Side-chain changes in a minibinder against an InsJ-like helix-turn-helix protein

A helical surface that mixes nonpolar side chains with charged ones poses a double problem: a partner has to cover the former without stranding the latter away from water. The target here, a bacterial insertion element IS150 protein InsJ-like helix-turn-helix domain-containing protein, presented such a surface to an 89-residue minibinder. Structures and binding changes alike were computed, not measured in the laboratory.

Target sequence: MPKGKAKKRYTGEFKQQVVEAMQTEKLSYSEAARQFHVSDHKSVAQWERIYLEEGPEGLYVERRGRASAASGTQKERNPKLNKKVEEDLIAENQRLRAEVDYLKKLNALVLEEERRDKRRK

Starting binder: SYEFLAGARTIYDVHFAFLREALRAGEESVAALERVLRLYDRLMGRIIREFRREGQEIAAALVTEAYEDTRRTLLAMVRRAERAERAAQ

Here is the predicted structure of the unmutated complex.
């Protein structure tokens, strides 16, 4: 039976180990990927987002990645979501928007603080 | 300096960055740790007020919750450092 090239599969336990070690040892995503032999540091970033948003339990949810889903000859229409999933996505979107706006405000204030510090000298 | 905030990509990153900076500052002195807490209060207070002025109450509430949680930890760190300093003779 021919098998397509499979991405590395990681257990939830391993993902949790990586994220918690990264936070404890203050590693970047790239450093964590190298230390734990994860092929793509973007995977580590994804795991950290899941961990922060859903807790470690989210890392144990299996994600089915079947190659047959990749029919690149047809453009996808906007999928219709059931009401529960749509409500969860709306709440998550609101949280992410607030997070982005917060970081923008923080960066602006830091620049103001830096200019203020220079004037005091 | 504000370099300890470089690379922050999420509210969690900022929260962790302030905790790390507080740990570092506390190694120098209780006063340095208190300055980190005062800086955190000043920045978060400004952001929350700006969100409220803009009518962004959901954002203000989310930041307030994260701020109060982080502040509780920072304040506990200050109090522990103050007690340790008094006990050291």
């Amino acid at each position: 039976m021919p098998k397509g090239k499979a991405k590395k599969r990681y257990t939830g336990e391993f993902k949790q180990q990586v994220v918690e070690a990264m936070q404890t040892e203050k590693l970047s995503y790239s450093e964590a990927a190298r230390q734990f032999h994860v092929s793509d540091h973007k995977s580590v970033a994804q795991w950290e987002r899941i961990y922060l948003e859903e807790g470690p339990e989210g890392l144990y949810v299996e994600r089915r990645g079947r190659a047959s889903a990749a029919s690149g000859t047809q453009k996808e229409r906007n999928p219709k979501l059931n009401k529960k999933v749509e409500e969860d996505l709306i709440a998550e979107n609101q949280r992410l928007r607030a997070e982005v706006d917060y970081l923008k405000k923080l960066n602006a204030l830091v620049l103001e603080e830096e200019r203020r510090d220079k004037r005091r000298k | 300096s504000y370099e300890f905030l470089a690379g922050a990509r999420t509210i969690y990153d900022v929260h962790f960055a302030f905790l790390r900076e507080a740990l570092r500052a506390g190694e120098e002195s209780v006063a340095a740790l208190e300055r980190v807490l005062r800086l955190y209060d000043r920045l978060m207070g400004r952001i929350i007020r700006e969100f409220r002025r803009e009518g962004q109450e959901i954002a203000a509430a989310l930041v307030t919750e994260a701020y109060e949680d982080t502040r509780r930890t920072l304040l506990a760190m200050v109090r522990r450092a103050e007690r340790a300093e008094r006990a050291a003779q």

Each mutant was made from the best binder so far, called the template.

For the first mutant, with phenylalanine in place of Met44, glutamine in place of Glu50 and leucine in place of Phe51, the predicted binding verdict was strongly unfavorable. Met44 and Phe51 had rested against target Tyr102, while Glu50 formed a salt bridge with target Lys105. The mutant could not be placed reliably, and either altered packing or the lost charge may have been responsible.

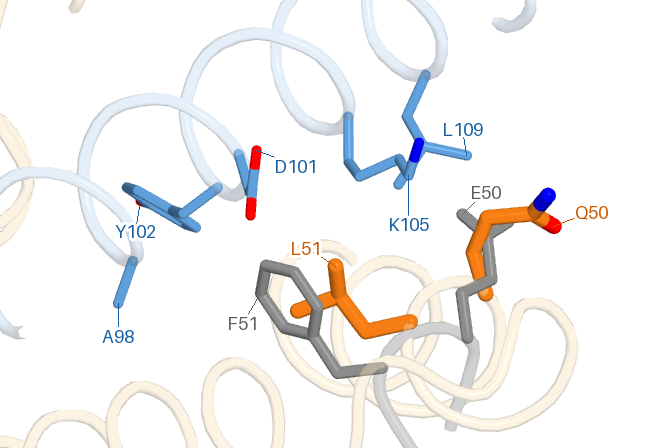
Leucine in place of Phe51 and glutamine in place of Glu50 near target Tyr102 and Lys105, with old side chains gray, new ones orange and target residues blue. These views use one predicted model apiece and draw its polar contacts as dashes; the description keeps to bonds found in a majority of the models.

Introduced together, valine in place of Ile11 and tryptophan in place of Tyr12 were about neutral for predicted binding. Valine kept isoleucine's contacts with target Glu99 and Tyr102, including a backbone hydrogen bond to the former. Tyr12 had only grazed target Glu99, whereas tryptophan lay against target Tyr29. With no net gain, the template was retained.

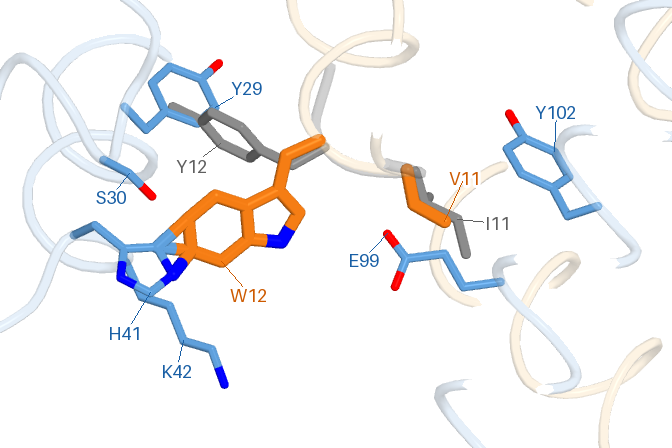
Valine in place of Ile11 and tryptophan in place of Tyr12, with target Tyr29, Glu99 and Tyr102.

With aspartate in place of His15, affinity was expected to fall sharply. His15 had no steady target contact and the mutant had no dependable bound arrangement, so contacts did not explain the loss.

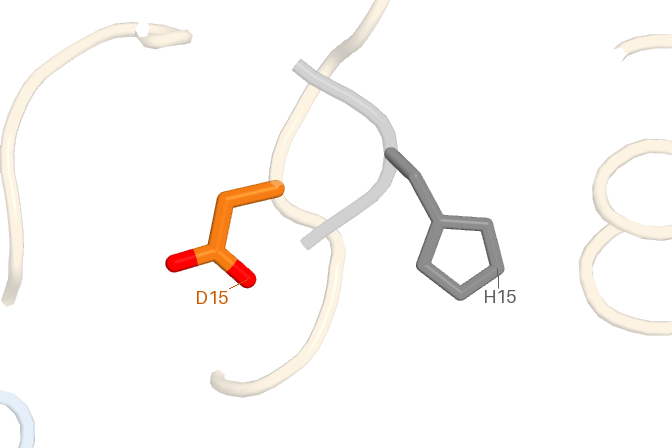
Aspartate in place of His15, with no target residue close enough to draw.

The binder bearing alanine in place of Tyr2, isoleucine in place of Thr10 and glutamate in place of Arg20 was predicted to bind far less tightly than the template. Tyr2 had covered target Val110, Glu113 and Glu114, Thr10 had met target Glu99, and Arg20 had been peripheral. Losing the ring was one plausible cause, although the new complex was too uncertain to interpret.

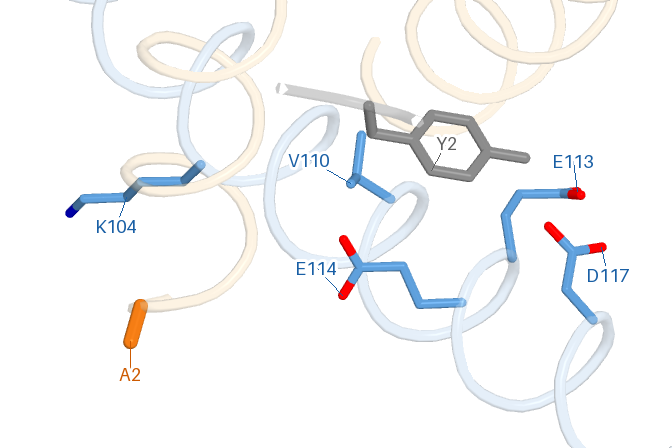
Alanine in place of Tyr2, overlaid near target Val110, Glu113 and Glu114.

For threonine in place of Ile11, alanine in place of Tyr12 and isoleucine in place of Glu50, the computed verdict was heavily unfavorable. No reliable complex emerged. Added polarity beside target Tyr102 and removal of a salt bridge to target Lys105 could both have contributed.

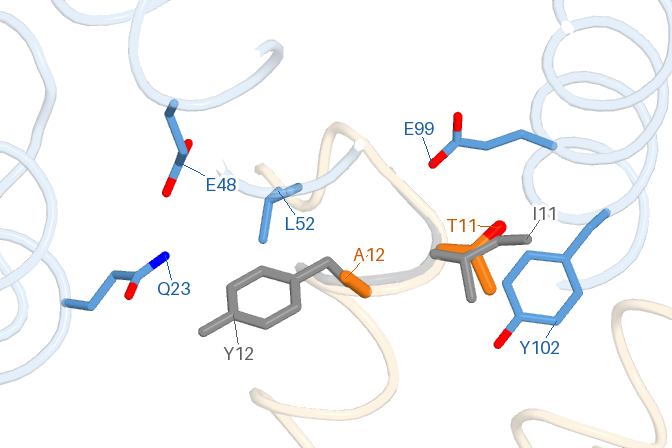
Threonine in place of Ile11 and alanine in place of Tyr12, overlaid near target Glu99 and Tyr102.

Introduced as a pair, asparagine in place of Ile11 and tyrosine in place of Glu54 were a major setback for predicted binding, leaving the binder's position uncertain. Asparagine probably suited the ring of target Tyr102 poorly, and neutral tyrosine could not reproduce the salt bridge from Glu54 to target Lys105.

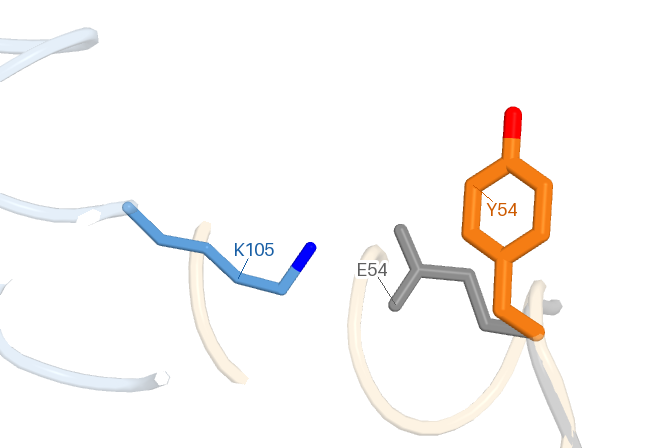
Tyrosine in place of Glu54, overlaid near target Lys105.

Given phenylalanine in place of Tyr2 and lysine in place of Glu50, predicted affinity dropped steeply, and no trustworthy contacts could be read. Phenylalanine preserved the ring that had met target Val110, so suspicion fell more on the charge reversal beside target Lys105, though neither mutation was tested alone.

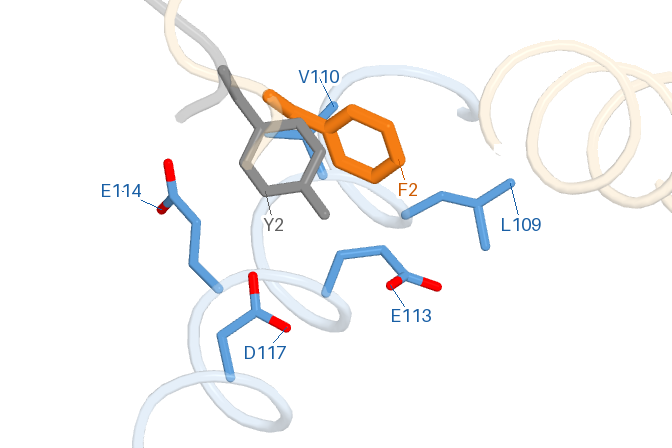
Phenylalanine in place of Tyr2, overlaid near target Val110, Glu113 and Asp117.

The binder carrying leucine in place of Arg46 was modelled as binding far more weakly, with no settled placement. Arginine had lain along target Leu109 while pairing with target Glu112. Leucine could offer only nonpolar contact, which suggested that charge or reach mattered here.

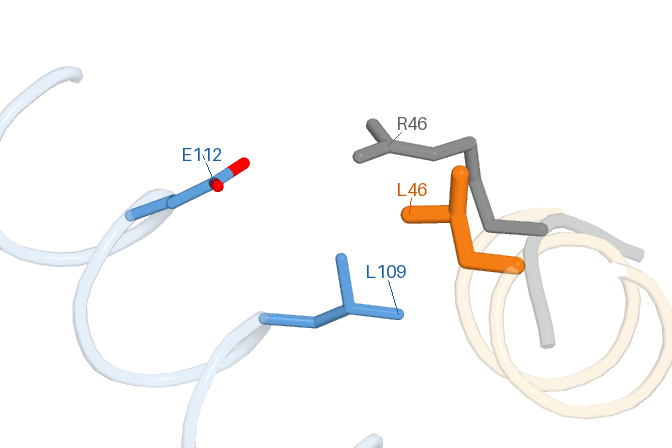
Leucine in place of Arg46, overlaid near target Leu109 and Glu112.

For aspartate in place of both Ile11 and Arg20, the predicted verdict was very unfavorable. The complex was poorly defined, but a carboxylate at position 11 would probably have repelled target Glu99 and covered target Tyr102 badly. Arg20 had only brushed target Gln23 and Lys26.

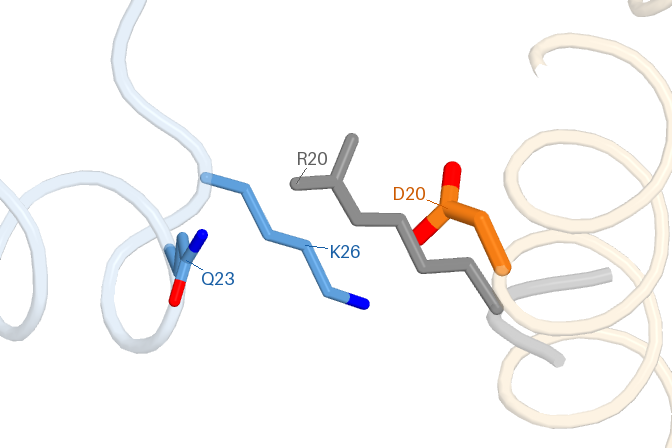
Aspartate in place of Arg20, overlaid near target Gln23 and Lys26.

Introduced into the binder's second helix, histidine in place of Leu43 and arginine in place of Met44 were a severe setback for modelled binding. The original nonpolar side chains had touched target Leu109 and Tyr102, respectively. Burying polar groups, especially a charge, may have been costly, although no credible complex was available to show it.

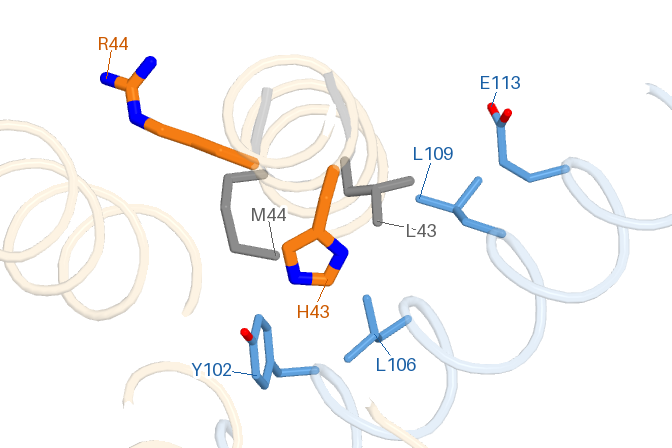
Histidine in place of Leu43 and arginine in place of Met44, overlaid near target Tyr102 and Leu109.

With leucine in place of Ile58, affinity was expected to increase, and this mutant became the template. Both isomers contacted target Gln94 from the binder's third helix. The gains lay elsewhere: binder Tyr2 hydrogen-bonded to target Asp117, and binder Leu39 and Leu43 reached target Glu113. The binder may have settled differently, since the local contact offered no explanation.

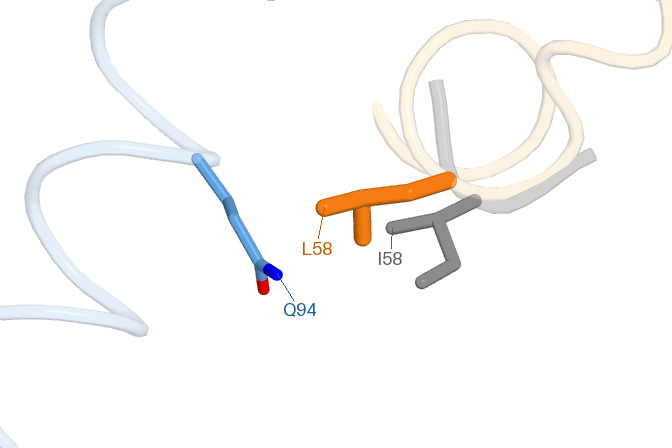
Leucine in place of Ile58, beside target Gln94.

The binder bearing tyrosine in place of His15, asparagine in place of Arg20 and tyrosine in place of Arg46 was predicted to hold the target far less tightly, in no clear orientation. In the new template, His15 hydrogen-bonded to target Tyr102 and Arg20 to the backbone of target Leu27. Both bonds were put at risk, and the salt bridge to target Glu112 was again removed.

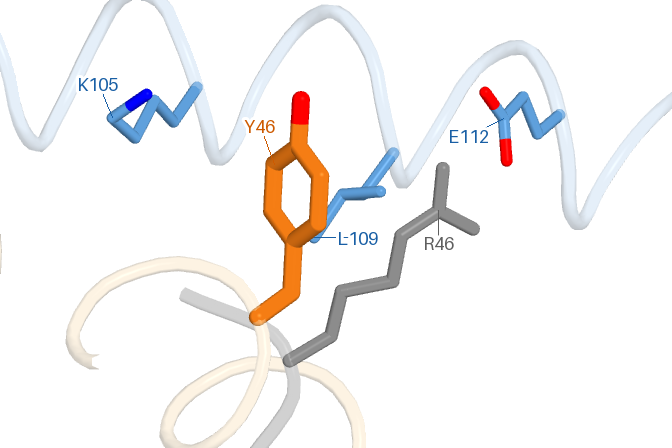
Tyrosine in place of Arg46, overlaid near target Lys105, Leu109 and Glu112.

For glutamate in place of Ile11 alone, the computed verdict was strongly unfavorable, and the new contacts were uncertain. An acid had replaced a hydrocarbon beside target Glu99 and Tyr102. Together with the tolerated valine and the earlier polar replacements, this suggested a need for a nonpolar side chain.

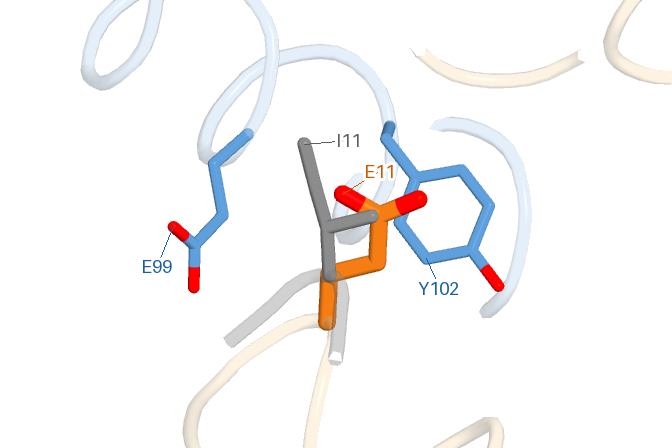
Glutamate in place of Ile11, beside target Glu99 and Tyr102.

Introduced together, valine in place of Tyr2, phenylalanine in place of Val14 and glutamate in place of Phe16 were a setback for predicted binding. Position 2 lost its hydrogen bond to target Asp117, position 14 lost target Tyr102, and binder Thr10 left target Glu99, while position 16 still met target Tyr29. New contacts, including a salt bridge from binder Arg20 to target Glu48, apparently did not compensate.

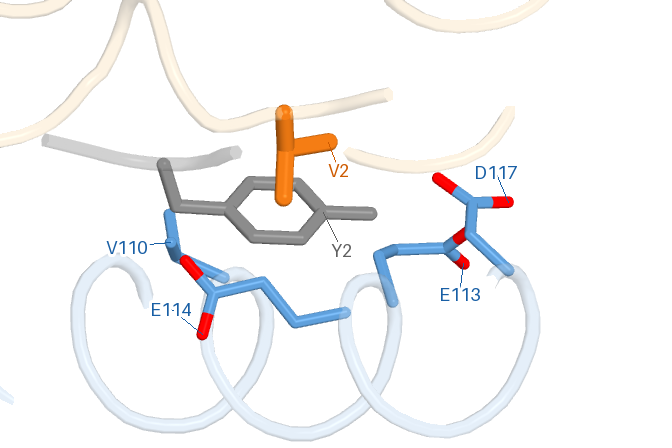
Valine in place of Tyr2, with target Val110, Glu113, Glu114 and Asp117.

With valine in place of Ile47, expected affinity decreased greatly, and the binder lacked a convincing placement. Isoleucine had nestled among target Tyr102, Lys105, Leu106 and Leu109. Valine is only one carbon smaller, so this hollow probably needed to be filled closely.

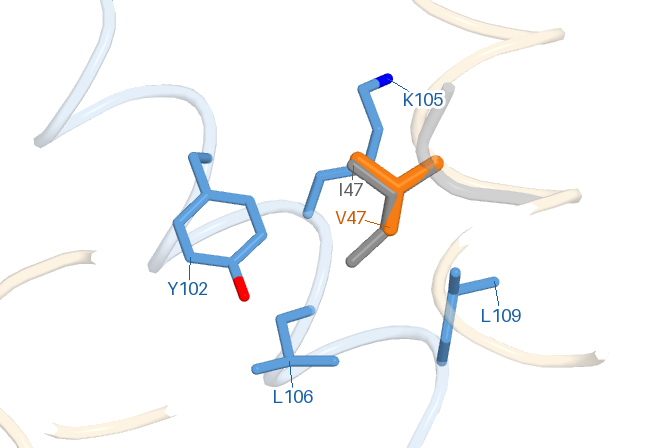
Valine in place of Ile47, among target Tyr102, Lys105, Leu106 and Leu109.

The binder carrying leucine in place of Ala8, lysine in place of Leu39 and leucine in place of Arg72 was predicted to bind far less tightly. Ala8 had scarcely reached target Leu103, Leu39 had contacted target Glu113, and Arg72 had sat near the like charge of target Arg49. The charge changes looked helpful, and without a reliable complex the loss remained unexplained.

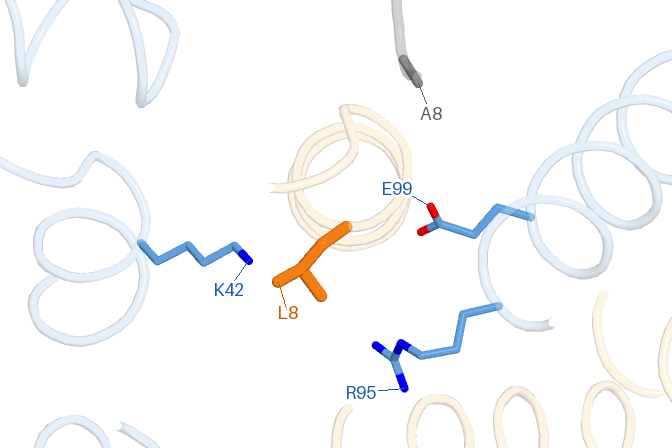
Leucine in place of Ala8, overlaid near target Lys42, Arg95 and Glu99.

For tryptophan in place of Leu43 and histidine in place of Met44, the predicted verdict was favorable, and both were carried forward. Tryptophan kept leucine's contacts with target Leu109 and Glu113 and extended to target Leu106 and Val110. Histidine stayed against target Tyr102 and added a hydrogen bond to it. Elsewhere, binder Asp69 and Arg80 gained hydrogen bonds, while binder Leu39 left target Glu113. Broader nonpolar coverage and the new bonds could each have helped.

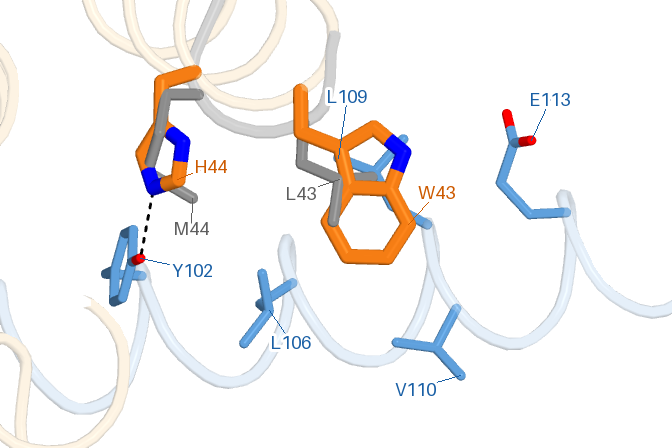
Tryptophan in place of Leu43 and histidine in place of Met44, with target Tyr102, Leu106, Leu109 and Val110.

Introduced into that template, glutamate in place of Tyr12, glutamine in place of Phe16 and isoleucine in place of Leu58 improved predicted binding and were kept. Position 12 traded a hydrogen bond to the backbone of target Gly72 for one to target His41, and lay against target Tyr29. Position 16 retained target Tyr29, exchanged target Ala45 for Ser28, and hydrogen-bonded to the backbone of target Leu27. The restored Ile58 only skimmed target Gln94. Since leucine had earlier been better there, the polar pair was the likelier source of the gain, though it was not isolated.

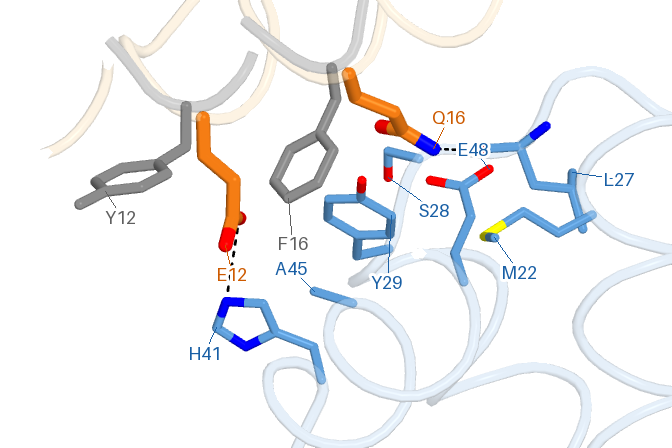
Glutamate in place of Tyr12 and glutamine in place of Phe16, with target Leu27, Ser28, Tyr29 and His41.

This last mutant was the best overall, ranking far above the start with a confidently predicted interface. It differed from the start by Glu12, Gln16, Trp43 and His44.

Final binder: SYEFLAGARTIEDVHQAFLREALRAGEESVAALERVLRLYDRWHGRIIREFRREGQEIAAALVTEAYEDTRRTLLAMVRRAERAERAAQ

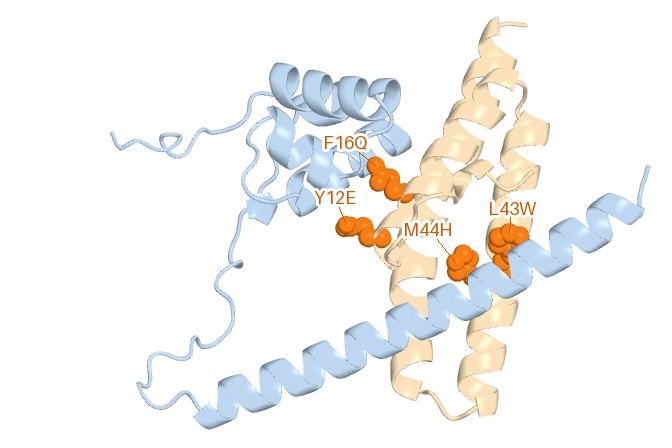
The final complex, with the target pale blue, the binder pale orange and side chains that differ from the start as orange spheres.

Overall, the predictions favored close nonpolar coverage of target Tyr102, Leu106, Leu109 and Val110, supplied by aliphatic side chains at binder positions 11, 14 and 47 and aromatic ones at 2, 43 and 51. Around this core they favored complementary charges, with binder Arg46 facing target Glu112 and binder Glu50 and Glu54 facing target Lys105. Hydrogen-bonding side chains at binder positions 12, 16 and 44 accompanied gains, although only in combination. The clearest changes to avoid, each tested alone, were an acid at binder position 11 or 15, leucine in place of Arg46, and a shorter side chain at position 47.